# Editing an antibody Fv against a MerR-type helix-turn-helix domain

The surface covered by this antibody Fv was a largely helical patch on an HTH merR-type domain-containing protein from Lentilactobacillus. It mixed positively charged side chains with small polar and hydrophobic ones, and a neighboring loop completed the site.

Target sequence: MGNPIGKFMDTDNLIFGIGQVSKITGVSSRSLRYWESQGYISTLKSDNEKQTSRQYNVQNLLKIFRIKHFQDEGYTLQGAVEQALKLQEQLPIVKHFMENQIQDIIIEEDRGIIDFGFVDDSKKQKILGIVDRNANSHFEIQDV

Starting Fv: VH: EVQLQESGPSLVKPSQTLSLTCSVTGDSVTDDEWSWIRKFPGNKLEYMGYIEYNGDAYYHPSLKSRISITRDTSKNQYYLQLNSVTTEDTATYYCASLDDFVWGAGTTVTVSS VL: DIVLTQSPATLSVTPGDSVSLSCRASQSIEGALHWYQQKSHESPRLLIKYANKLSSGIPSRFSGSGSGTDFTLSINSVETEDFGMYFCQQEYDTTDTFGGGTKLEIK

Numbering runs sequentially along each chain rather than following an antibody scheme. Antibody residues are marked VH or VL, and unmarked residues belong to the target. All structures and binding effects described here were computed, and only experiments could confirm them.

In the starting model, target R30 formed a salt bridge with VL D96, while R33 paired with VH E33 and VL E91. VH Y53 rested against I18, G19 and S29, and the first two VL CDRs met Y34 and S37. Each mutant was built from and compared with the working design, the best design up to that point.

## VH N54D

VH N54D left predicted binding essentially unchanged and was not kept. The CDR-H2 asparagine had made no consistent target contact, whereas the aspartate lay against K23. An acid beside a lysine can look attractive, but no salt bridge appeared in the model.

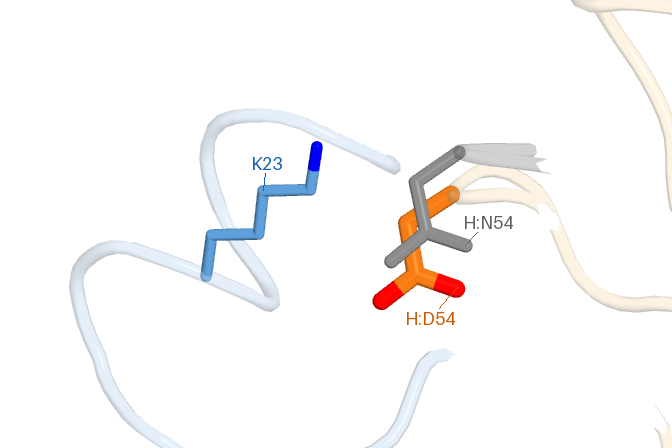
VH N54D is shown with target K23, with the old side chain in gray, the new one in orange and the target in blue. In every panel, a dashed line is a polar contact in that particular model; the text counts only contacts that most of the models share.

## VL D96V

The VL D96V edit was predicted to destabilize the complex. This CDR-L3 aspartate had formed a salt bridge with R30, which the uncharged valine only grazed. R30 gained a salt bridge to VH E33 and a backbone hydrogen bond from VL T94, but these apparently did not make up for the lost partner.

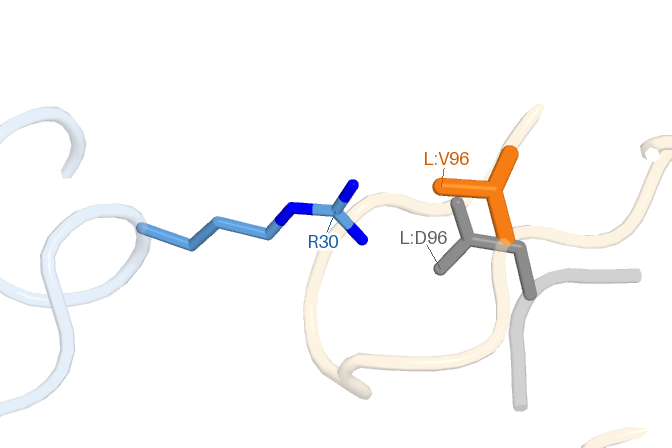
VL D96V is shown beside target R30.

## VH D100F

With VH D100F, predicted binding stayed about the same, and the aspartate was retained. The original CDR-H3 side chain had scarcely reached Q51 in the target's loop, while the phenylalanine settled against it. Laying a ring on a polar loop residue probably offered little hydrophobic benefit.

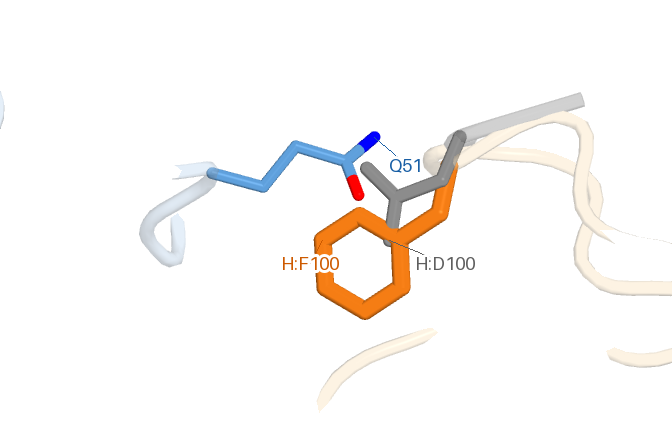
VH D100F is shown with target Q51.

## VL E91L

Predicted binding was reduced by VL E91L. The CDR-L3 glutamate had leaned on R30 and formed a salt bridge with R33. Leucine made only a backbone hydrogen bond to R30, although VH E33 gained packing against R33. The result suggested that these arginines needed a countercharge more than a nonpolar neighbor.

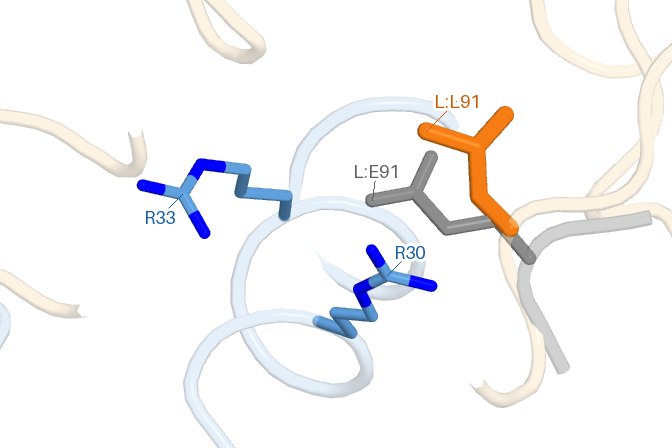
VL E91L is shown with target R30 and R33.

## VH D31F

The VH D31F mutant had reduced predicted binding. The CDR-H1 aspartate had only brushed S53, and the phenylalanine found no lasting partner. Meanwhile, VH Y53 lost its packing against I18 and S29, so the bulky ring may have acted indirectly by disturbing the neighboring CDR.

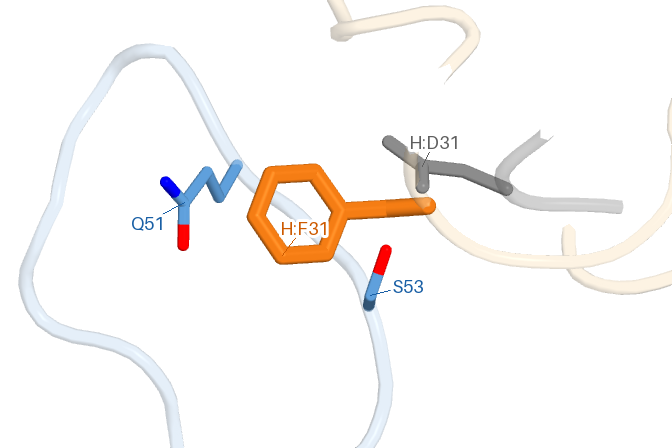
VH D31F is shown near target Q51 and S53.

## VL Y50F

VL Y50F, which removed a hydroxyl group from CDR-L2, was predicted to destabilize the complex. Phenylalanine kept the tyrosine's contacts with R33, Y34 and S37, but the backbone hydrogen bond between VL G31 and Y34 disappeared. The hydroxyl may have helped organize this region in a way that the ring alone could not.

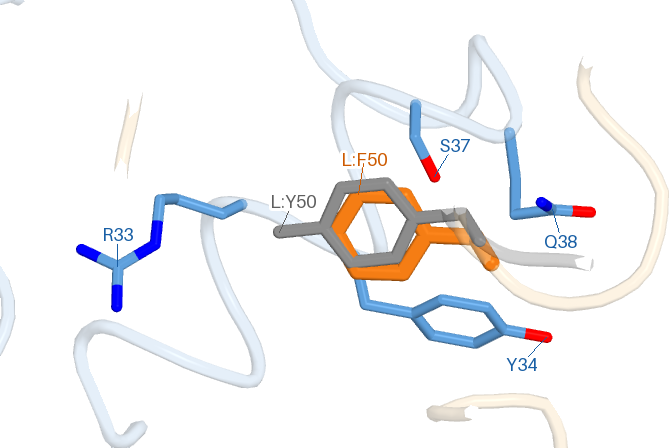
VL Y50F is shown with target R33, Y34, S37 and Q38.

## VH D100G

Predicted binding fell with VH D100G. The faint contact with Q51 vanished, as did the packing of VH Y53 on S29 and the backbone hydrogen bond from VL D93 to R30. Since phenylalanine had been tolerated here, loss of charge was an unlikely explanation. More plausibly, glycine loosened CDR-H3 and shifted the wider interface.

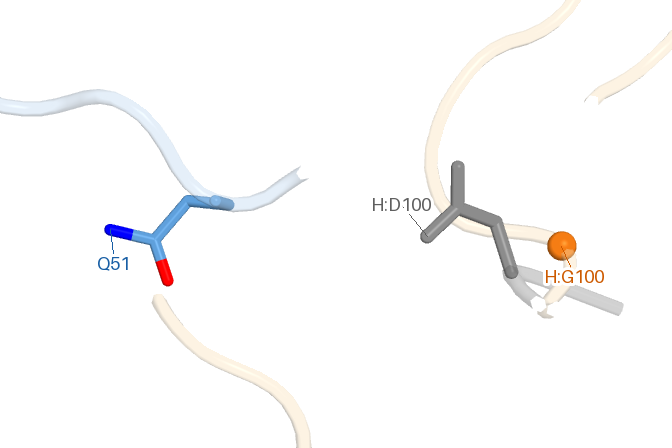
VH D100G is shown beside target Q51.

## VL G31A

VL G31A was predicted to stabilize the complex and entered the working design. The CDR-L1 glycine had held Y34 through a backbone hydrogen bond, which alanine preserved while adding side-chain packing. Y34 also gained a hydrogen bond from VL E30 and contact with VL A32. The methyl group probably filled a small space beside the tyrosine, and it may also have steadied the loop.

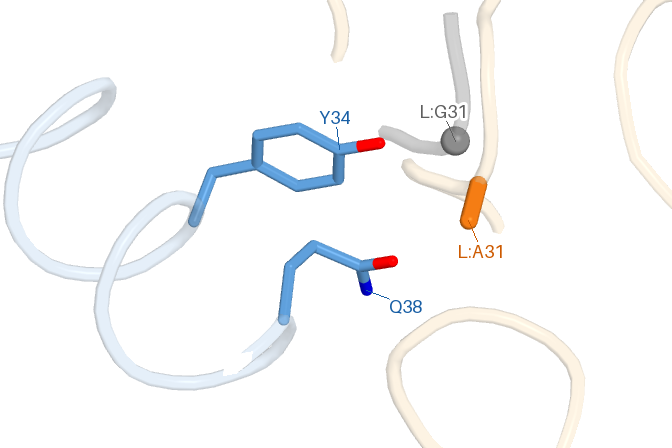
VL G31A is shown with target Y34 and Q38.

## VH D27T

Adding VH D27T made no appreciable difference to predicted binding, so it was set aside. In the working design, this CDR-H1 aspartate had rested on T52 and hydrogen-bonded to it. Threonine hardly reached T52, and a salt bridge between VH D99 and R33 was also lost. These contacts seemingly contributed little overall.

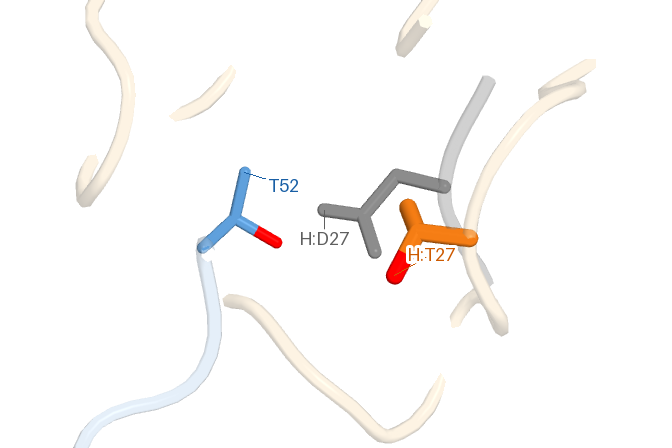
VH D27T is shown next to target T52.

## VH L98D

Predicted binding improved with VH L98D, which joined VL G31A in the working design. The CDR-H3 leucine had made only glancing contact with R30 and R33. Aspartate formed a salt bridge with R30 and a backbone hydrogen bond to R33, so a negative charge likely suited this positive spot better.

The surroundings also adjusted. Framework residue VH Y47 gained a hydrogen bond to R30, and VH N54 came to rest on G19 and hydrogen-bonded to its backbone. In exchange, VH Y53 left G19 and VH D99 lost its salt bridge with R33.

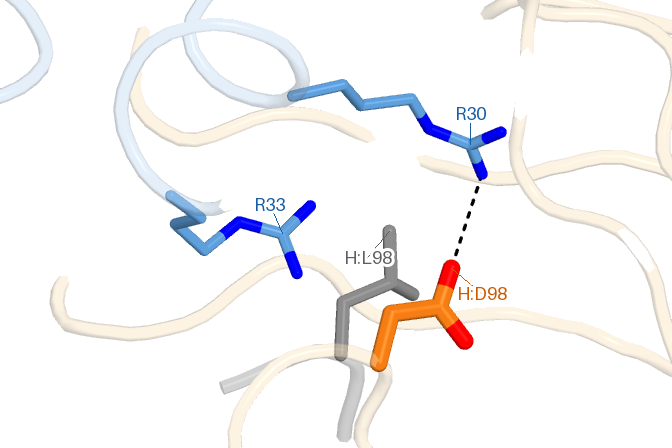
VH L98D is shown with target R30 and R33.

## VL E91L

On this new background, VL E91L was again predicted to destabilize the complex. The glutamate had by now formed salt bridges with both R30 and R33, whereas leucine had no persistent target contact. VH Y47 gained packing on R30, but VH N54 lost its hold on G19 and K23. The added acid at VH D98 evidently had not made VL E91 redundant.

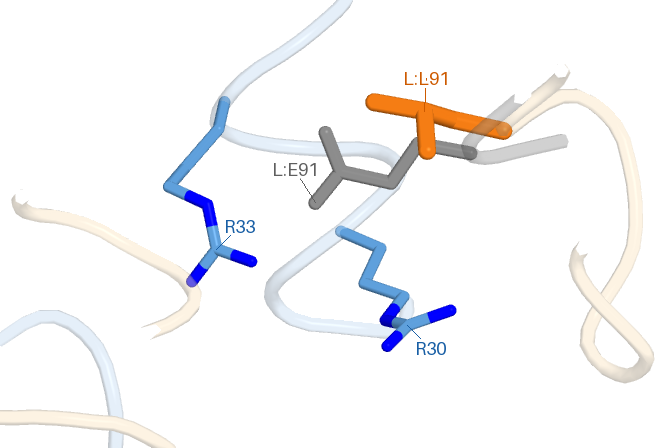
VL E91L is shown beside target R30 and R33.

## VH Y53F

Predicted binding was about unchanged in the VH Y53F mutant, and the tyrosine stayed. This CDR-H2 residue had packed against I18 and S29 and hydrogen-bonded to R54. Phenylalanine gave up the hydrogen bond, kept the packing and also reached R33. The hydroxyl therefore seemed dispensable here, unlike that of VL Y50.

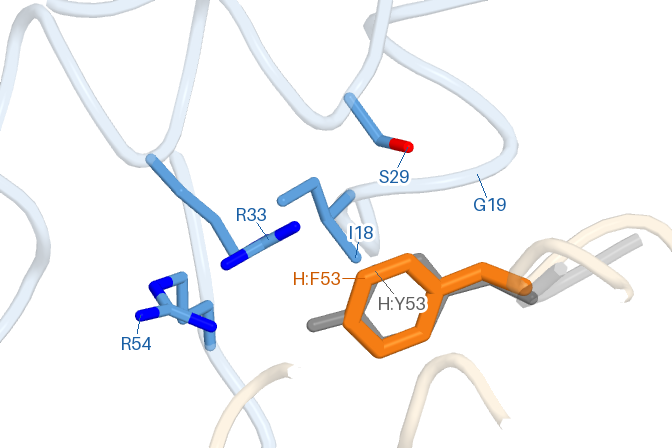
VH Y53F is shown with target I18, G19, S29, R33 and R54.

## VH D32N

VH D32N had a neutral effect on predicted binding and was not carried forward. Neither side chain at this CDR-H1 position engaged the target consistently. Nearby, VH D31 gained a hydrogen bond to S53, while VH E33 traded its hydrogen bond to S29 for packing and a salt bridge with R30. Removing an acid with no target partner appeared to cost little.

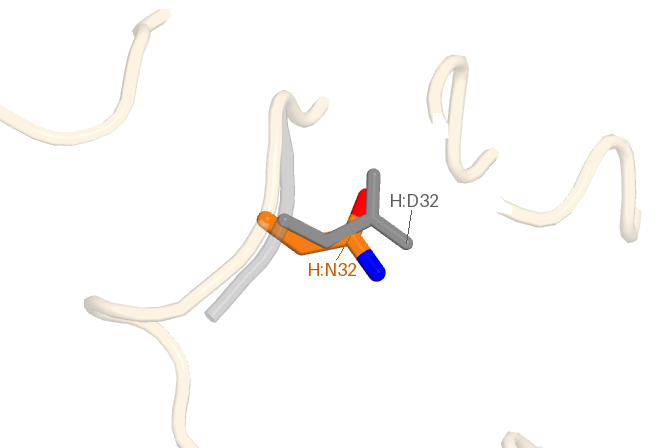
VH D32N is shown with no target residue close enough to be drawn.

## VH Y53G

The VH Y53G edit reduced predicted binding. Glycine lost the tyrosine's contacts with I18, S29 and R54, and VH N54 no longer hydrogen-bonded to the G19 backbone. VH E33 gained packing on S29 and R30 and a salt bridge with R30, without making up the difference. Together with the tolerated phenylalanine, this pointed to the ring as the useful feature.

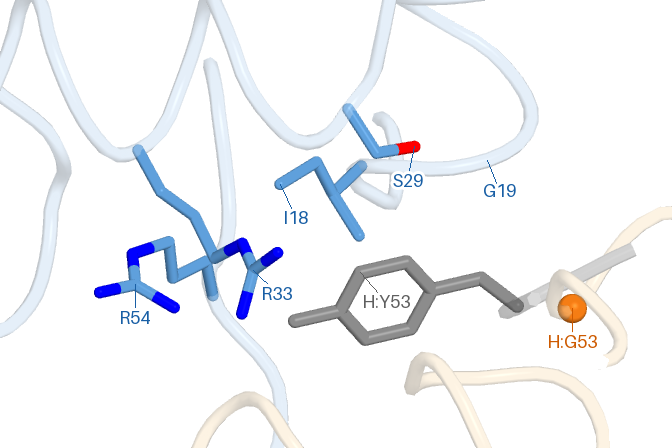
VH Y53G is shown with target I18, G19, S29, R33 and R54.

## The final design

The best design combined VL G31A/VH L98D. Its predicted binding was improved over the starting Fv, and its interface was modelled with moderate confidence.

Final Fv: VH: EVQLQESGPSLVKPSQTLSLTCSVTGDSVTDDEWSWIRKFPGNKLEYMGYIEYNGDAYYHPSLKSRISITRDTSKNQYYLQLNSVTTEDTATYYCASDDDFVWGAGTTVTVSS VL: DIVLTQSPATLSVTPGDSVSLSCRASQSIEAALHWYQQKSHESPRLLIKYANKLSSGIPSRFSGSGSGTDFTLSINSVETEDFGMYFCQQEYDTTDTFGGGTKLEIK

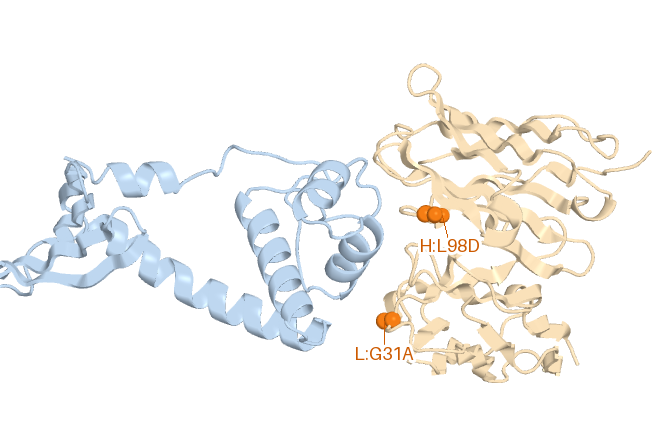
The whole final complex is shown with the target in pale blue, the Fv in pale orange and the VL G31A/VH L98D side chains as orange spheres.

## What this target wants from a binder

The predictions favored acidic side chains around target R30 and R33. VL E91, VL D96 and VH D98 each did better than the nonpolar alternative tried. VH E33 and VH D99 also formed salt bridges, with R33 and R54 respectively, but were never edited.

Around that charged center, the models preferred close packing: an alanine at VL 31 against Y34, a tyrosine with its hydroxyl at VL 50 beside Y34 and S37, and an aromatic ring at VH 53 against I18 and S29. Edits facing K23, Q51 or T52 brought no predicted gain.

The changes to avoid, by these predictions, were nonpolar replacements for the arginine-paired acids, phenylalanine at VH 31 or VL 50, and glycine at VH 53 or VH 100.